# Stepwise mutation of an antibody Fv against an HPr domain-containing protein

The target was an HPr domain-containing protein from Lachnospiraceae.

Target sequence: MKYTIILNSVEDAYSFVDKVEKYDCDVELISGRFHIDAKSLLGVLAMGIRKKMLMLVQDMPCEEIRSDLQRFIA

Starting Fv, numbered sequentially along each chain: VH: EVQLVESGGGLVQPGGSLRLSCVASGFTFSKYDMNWVRQAPGKGLEWLSYINKSGSKTYYADSVKGRFTISRDNAKNSMYLQMNSLRAEDTAVYYCVRARSYSTESPFLESFLSWGQGTLVTVSS VL: DIVMTQSPLSLPVTPGEPASISCRSSQSLLLLAMRLLDWYLQKPGQSPQLLIYLASRRASGVPDRFSGSGSGTDFTLKISRVEAEDVGVYYCMQSLSPPTFGQGTRLEIK

This is the structural model for those sequences.
Amino acid sequence: MKYTIILNSVEDAYSFVDKVEKYDCDVELISGRFHIDAKSLLGVLAMGIRKKMLMLVQDMPCEEIRSDLQRFIA
Amino acid sequence: EVQLVESGGGLVQPGGSLRLSCVASGFTFSKYDMNWVRQAPGKGLEWLSYINKSGSKTYYADSVKGRFTISRDNAKNSMYLQMNSLRAEDTAVYYCVRARSYSTESPFLESFLSWGQGTLVTVSS
Amino acid sequence: DIVMTQSPLSLPVTPGEPASISCRSSQSLLLLAMRLLDWYLQKPGQSPQLLIYLASRRASGVPDRFSGSGSGTDFTLKISRVEAEDVGVYYCMQSLSPPTFGQGTRLEIK
Repeated sequence: MKYTIILNSVEDAYSFVDKVEKYDCDVELISGRFHIDAKSLLGVLAMGIRKKMLMLVQDMPCEEIRSDLQRFIA
Repeated sequence: EVQLVESGGGLVQPGGSLRLSCVASGFTFSKYDMNWVRQAPGKGLEWLSYINKSGSKTYYADSVKGRFTISRDNAKNSMYLQMNSLRAEDTAVYYCVRARSYSTESPFLESFLSWGQGTLVTVSS
Repeated sequence: DIVMTQSPLSLPVTPGEPASISCRSSQSLLLLAMRLLDWYLQKPGQSPQLLIYLASRRASGVPDRFSGSGSGTDFTLKISRVEAEDVGVYYCMQSLSPPTFGQGTRLEIK
């Protein structure tokens, strides 16, 4: 599953990573050539805020993650 | 429910050896970095050792480096602490600790999410 | 090693009153926008439990009477109204480097 997301603040980054951490699946963020684990708060902060990023979600068993992350989806 | 159950503590003479085990349940063990932390009776907390999720990287506090060895067996949901050349000052309750990591590349940068009940090690002549 | 210094070491409190615990680190705990400072509570006869992570975020199930704040080196845990169940030893911990703990603050009902 692929989604375009935006994190508008450092607080959004904290909240996003806290929500992703609840799920036992792999979640990846991509910006240009950079790929990071979405569970890495250090990586998310290093990628930066207020820009579009591609989020890749393992299809199973993470059906509920989209609902939980909906406010970040652009 | 997340559970971490330590075992293997007991009474041992100075210079002796002991192997602690920690069996995990209620979460995917192989996805978490793990730590050992100890607490001497009536004293504070002391971090001892770290092992990453794959077991490929380990770190030790100076107080135990060269004497203690952390390991894990992800197929058995288990972590271990081999303790050699034990000293009286190693007397403590030993806690198995599950970490939440904020980095995939660096050791540390973590919070200690879940703690076992502890196992008592007494080193006395 | 990063040295963590807590004060006070003993904190007698009347139930219903506020409490404040200070933690100071020997060097900044700031990395990017992360303040790598946690607070743990060890209730009598129990293992430590996480209260506050990243200086100010409450762990799951922690009442909102607990709050954390701080800068790069000076951190504070506040309890707005102390309850009997809050008795125990409070530890701060840094994890920017190999983890180190403060000495602990024993909170007691007087």

All structures and binding effects reported here were computed, and none was measured.

## 1. VL L31->W and L32->I

Following VL L31->W and L32->I, the Fv was predicted to bind far less tightly than the starting design, which remained the running best. Both leucines had rested against target L42, and VL L32 also reached target L45 and A46. The variant could not be placed reliably, so a poor fit of the new shapes against this hydrophobic helix was only an inference.

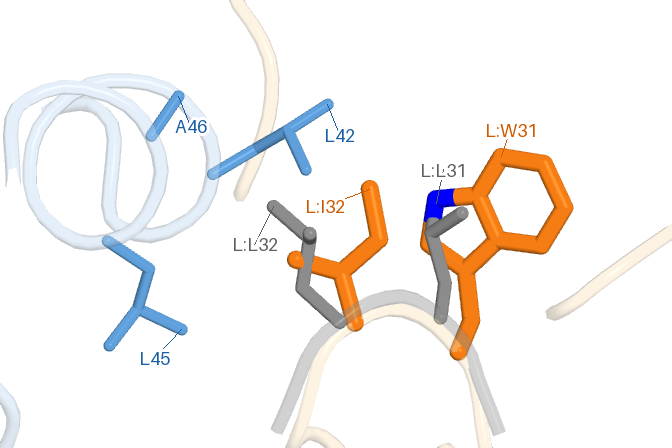
VL L31->W and L32->I beside target L42, L45 and A46, with old side chains in gray, new ones in orange and target residues in blue. These views use one predicted model apiece and draw its polar contacts as dashes; the text counts only contacts that most of the models share.

## 2. VH K31->E and R100->E

On this prediction, VH K31->E and R100->E made binding much weaker, and both were discarded. VH K31 had formed a salt bridge with target D24, and VH R100 another with target D18. No dependable pose emerged, but reversing both charges probably replaced attraction to these aspartates with repulsion.

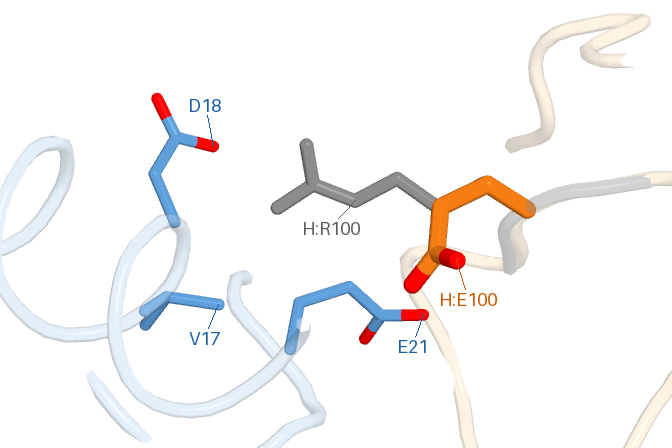
VH R100->E, laid onto the earlier design's pose, near target V17, D18 and E21.

## 3. VH K31->T, R100->K and Y102->R

Introducing VH K31->T, R100->K and Y102->R gave far looser predicted binding, leaving the running best unchanged. Threonine removed the charge that had paired with target D24, whereas lysine preserved the one that had faced D18. VH Y102 had lain against target L41 while its backbone hydrogen-bonded to target S40, L41 and L42. The new arrangement was uncertain, and no single mutation could be blamed.

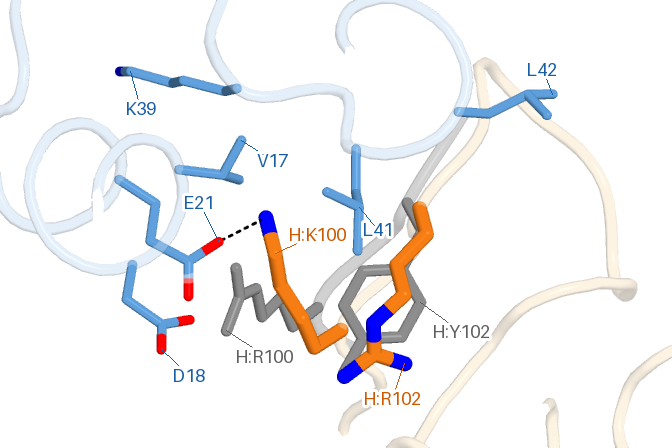
VH Y102->R and R100->K near target D18, E21, L41 and L42.

## 4. VH Y102->M and VL R35->I

After VH Y102->M and VL R35->I, the Fv was expected to bind much less tightly and was set aside. VL R35 had only grazed target Y14, so losing the aromatic ring of VH Y102 beside target L41 seemed the likelier cause, although no trustworthy pose was available to check this.

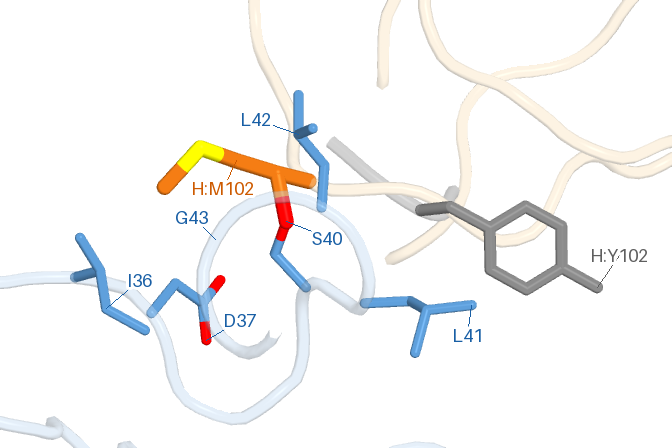
VH Y102->M near target D37, S40, L41 and L42.

## 5. VH Y32->K and VL A33->L

VH Y32->K and VL A33->L were predicted to make binding stronger, and both entered the running best. VH Y32 had scarcely reached target E21, whereas lysine formed a salt bridge with it. VL L33 kept the alanine's contact with target V10 and its backbone hydrogen bond to target Y14. The added charge pair was a plausible source of the gain, though the larger hydrophobic side chain may also have contributed.

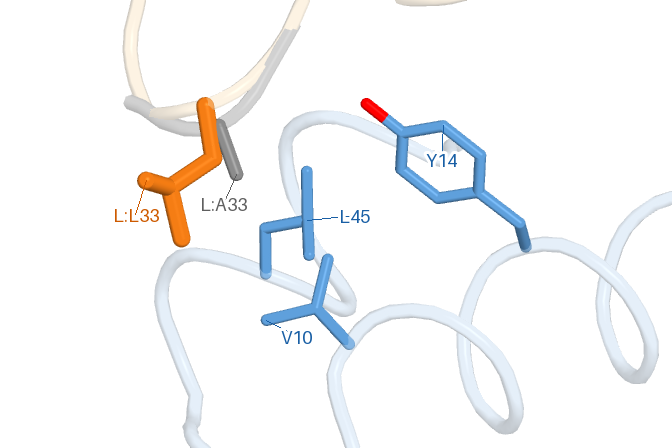
VL A33->L beside target V10, Y14 and L45.

## 6. VH Y102->F with VL L32->E and Y53->M

With VH Y102->F, VL L32->E and VL Y53->M introduced, modelled binding was far looser, and the step 5 design stood. Phenylalanine preserved the contacts of VH Y102. VL E32 still touched target L42 but lost L45 and A46, consistent with a carboxylate being ill suited to a nonpolar patch. VL M53, lacking a hydroxyl, gave up the hydrogen bond to target D18.

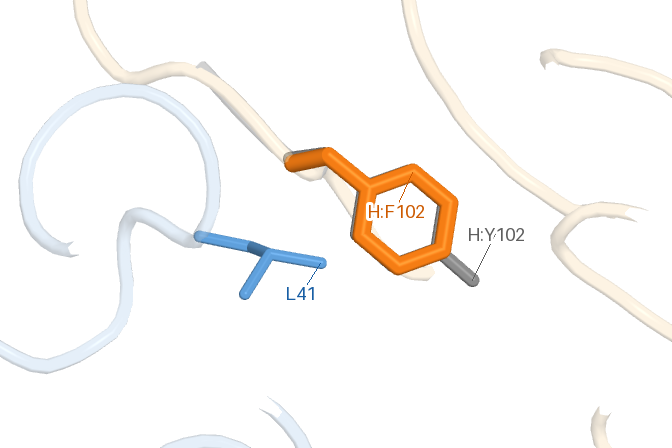
VH Y102->F beside target L41.

## 7. VH S103->V with VL L31->I and L54->Y

Following VH S103->V, VL L31->I and VL L54->Y, the Fv was predicted to bind far less tightly, and none was kept. VH S103 and VL L31 had contacted target L42, and VL L54 had contacted target L41. Branching near the backbone or added bulk may have crowded these target leucines, but the variant's position was unresolved.

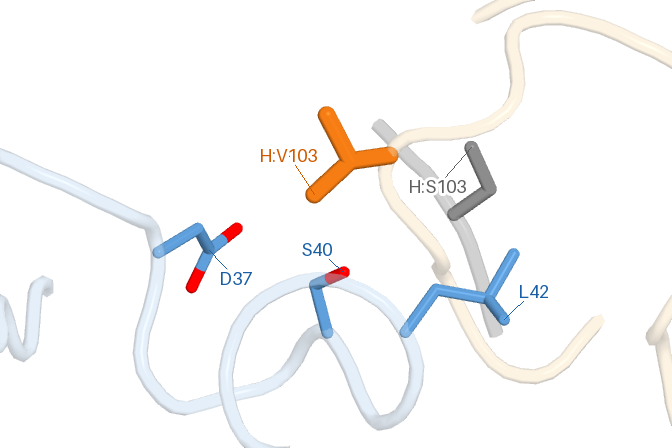
VH S103->V near target D37, S40 and L42.

## 8. VH K31->S and VL R57->Q

In the prediction, VH K31->S and VL R57->Q made binding weaker, so the running best held. In that design VH K31 bridged target D24 and D26, whereas serine made no lasting contact. VL Q57 stayed against target Y14 but lost the arginine's salt bridges to target E11 and D18. Neutral polar groups apparently could not substitute for these charges.

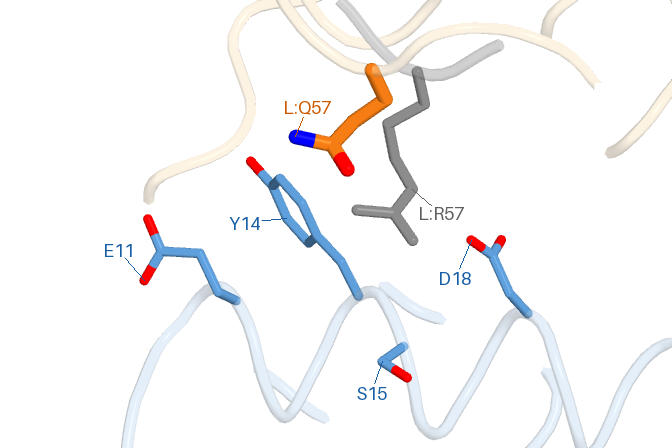
VL R57->Q among target E11, Y14, S15 and D18.

## 9. VH K31->G with VL L32->W and Y53->L

Introducing VH K31->G, VL L32->W and VL Y53->L produced much looser computed binding, and the variant was dropped. Glycine lost the bridges to target D24 and D26, tryptophan missed target L45, and leucine exchanged the hydrogen bond to target D18 for contact with Y14. The backbone bond from VL L33 to target Y14 also disappeared. A new bridge from VH R100 to target E21 evidently did not compensate.

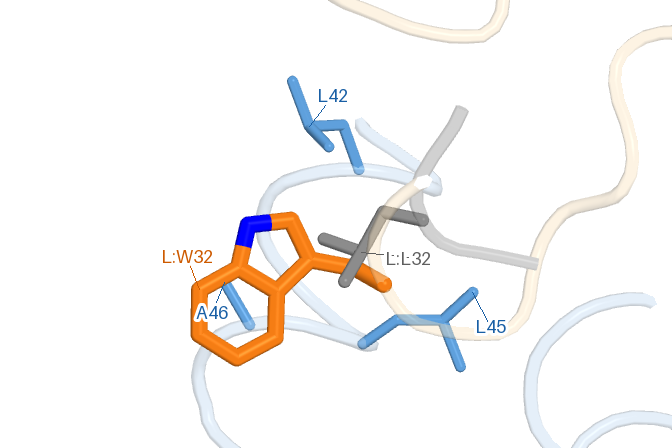
VL L32->W beside target L42, L45 and A46.

## 10. VH R100->Y and VL M34->L

After VH R100->Y and VL M34->L, the Fv was expected to bind far less tightly, and neither was retained. VL L34 kept the methionine's contacts with target L41, L42 and L45. VH Y100 hydrogen-bonded to target E21 but lost the bridge to D18. Although CDR-H3 gained contacts at target S40 and L42, CDR-H1 lost hydrogen bonds to target D24 and its bridge to E21, suggesting that the disturbance had spread.

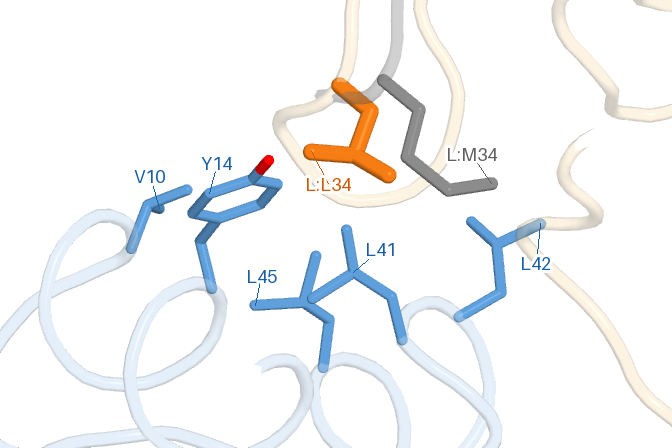
VL M34->L among target Y14, L41, L42 and L45.

## 11. VL M34->I and R57->Y

VL M34->I and R57->Y were computed to make binding much weaker, and the running best was unchanged. Isoleucine kept contact with target L42 but not L41 or L45. Tyrosine merely touched target E11, where arginine had bridged E11 and D18 and lain against Y14. Either the packing or the charge loss could have mattered.

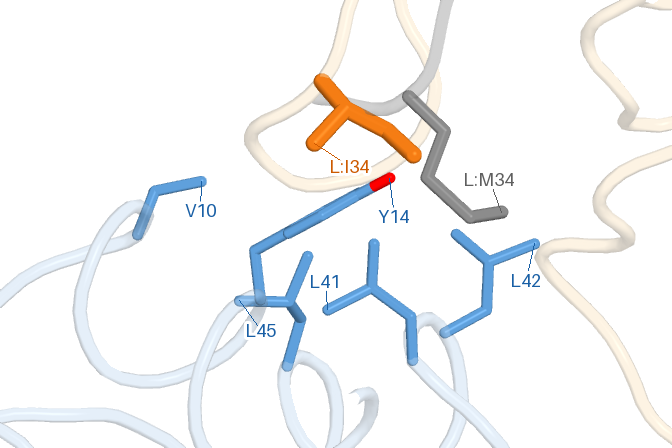
VL M34->I among target Y14, L41, L42 and L45.

## 12. VH S103->V with VL Y53->N and R57->Y

When VH S103->V, VL Y53->N and VL R57->Y were introduced, predicted binding was far looser, and all were rejected. The VL mutations replaced two partners of target D18, while valine enlarged a residue that had adjoined target L42. Weakened pairing with D18 was plausible, but the modelled complex was too uncertain to show it.

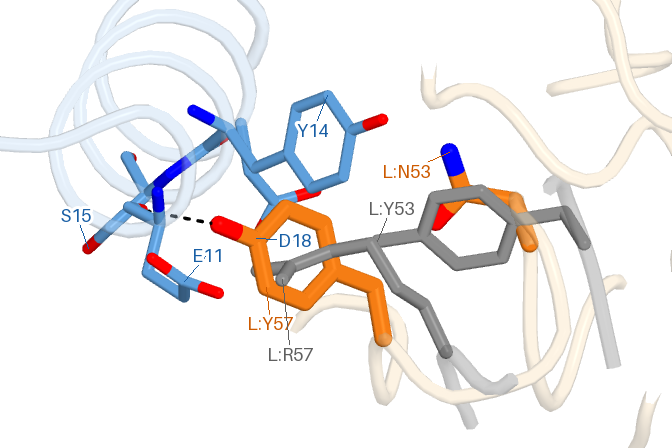
VL R57->Y and Y53->N near target E11, Y14, S15 and D18.

## 13. VL L31->F and Y53->W

Following VL L31->F and Y53->W, the Fv was predicted to bind much less tightly and was not carried forward. Phenylalanine still met target L42, and tryptophan still touched target D18, but without the hydrogen bond. VL R57 also lost its bridge to target D18, VL L32 left target A46, and VH K31 sat near the like-charged target K39. The larger rings may have displaced the Fv.

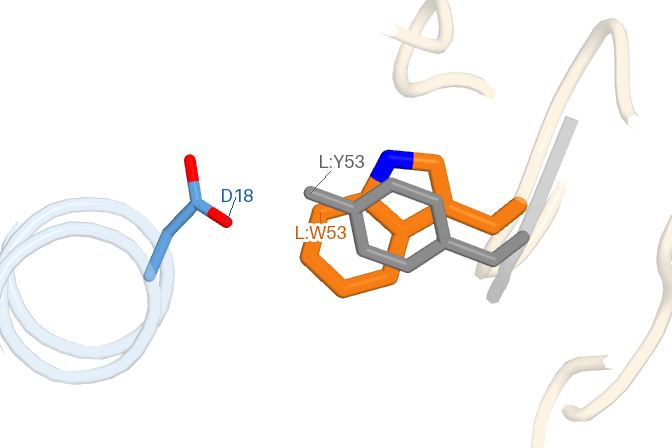
VL Y53->W beside target D18.

## 14. VH R100->G with VL L32->V and R57->L

On this prediction, VH R100->G, VL L32->V and VL R57->L made binding weaker, and the step 5 design remained the running best. Valine maintained contact with target L42, L45 and A46. The arginines' bridges to target E11 and D18 vanished, as did bonds from VH T28, VH K32 and VL Y53 to target D24, E21 and D18, respectively. The contacts did not explain why losing both arginines cost less than steps 10 and 11, which each removed one.

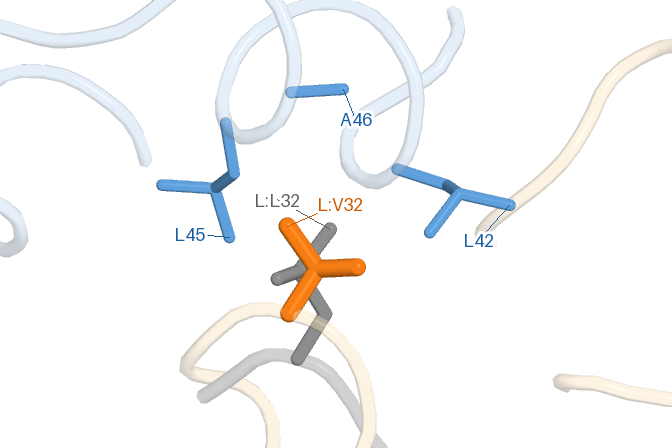
VL L32->V beside target L42, L45 and A46.

## 15. VH K31->R with VL L33->W and M34->V

Introducing VH K31->R, VL L33->W and VL M34->V gave tighter predicted binding and a new running best. Arginine kept the bridges to target D24 and D26 and added packing against D24 and C25, despite lying near target K39. Tryptophan preserved the contacts with target V10 and Y14, while valine traded target L45 for Y14 and retained L41 and L42. VH Y102 and L109 replaced VH S103 against target L42. Better packing with the charges intact may have explained the gain, but no mutation was tested alone.

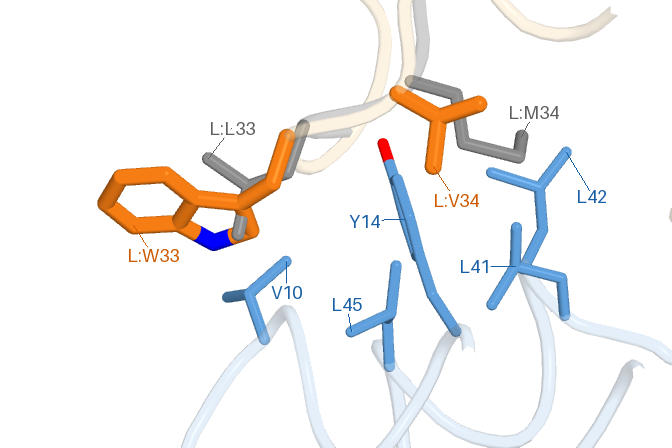
VL M34->V and L33->W among target V10, Y14, L41, L42 and L45.

## Overall best design and target preferences

The step 15 design was the overall best, differing from the start by VH K31->R, VH Y32->K, VL A33->W and VL M34->V. It was predicted to bind more tightly than the start, with a moderately confident interface.

Final Fv: VH: EVQLVESGGGLVQPGGSLRLSCVASGFTFSRKDMNWVRQAPGKGLEWLSYINKSGSKTYYADSVKGRFTISRDNAKNSMYLQMNSLRAEDTAVYYCVRARSYSTESPFLESFLSWGQGTLVTVSS VL: DIVMTQSPLSLPVTPGEPASISCRSSQSLLLLWVRLLDWYLQKPGQSPQLLIYLASRRASGVPDRFSGSGSGTDFTLKISRVEAEDVGVYYCMQSLSPPTFGQGTRLEIK

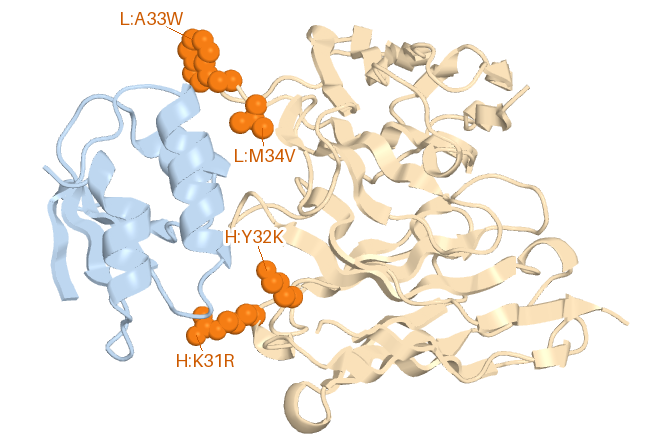
The final complex, with the target in pale blue, the Fv in pale orange and side chains that differ from the start as orange spheres.

The predictions favored positive side chains facing the target's acidic residues: arginine or lysine at VH 31 for target D24 and D26, VH K32 for target E21, VH R100 for target D18, and VL R57 for target E11 and D18. Among the residues tried at VL 53, only tyrosine was seen to hydrogen-bond to target D18.

They also favored hydrophobic cover for target V10, Y14 and the helix spanning L41 to A46, supplied by leucines at VL 31 and 32, a large nonpolar residue at VL 33 and valine at VL 34. VH Y102 added packing and backbone hydrogen bonds around target S40 to L42. Because mutations always came in groups, these preferences were inferred rather than isolated. With that limit, the predictions argued against removing or reversing the positive charges, replacing VL Y53, placing an acid at VL 32, or putting aromatic bulk at VL 31 or 32.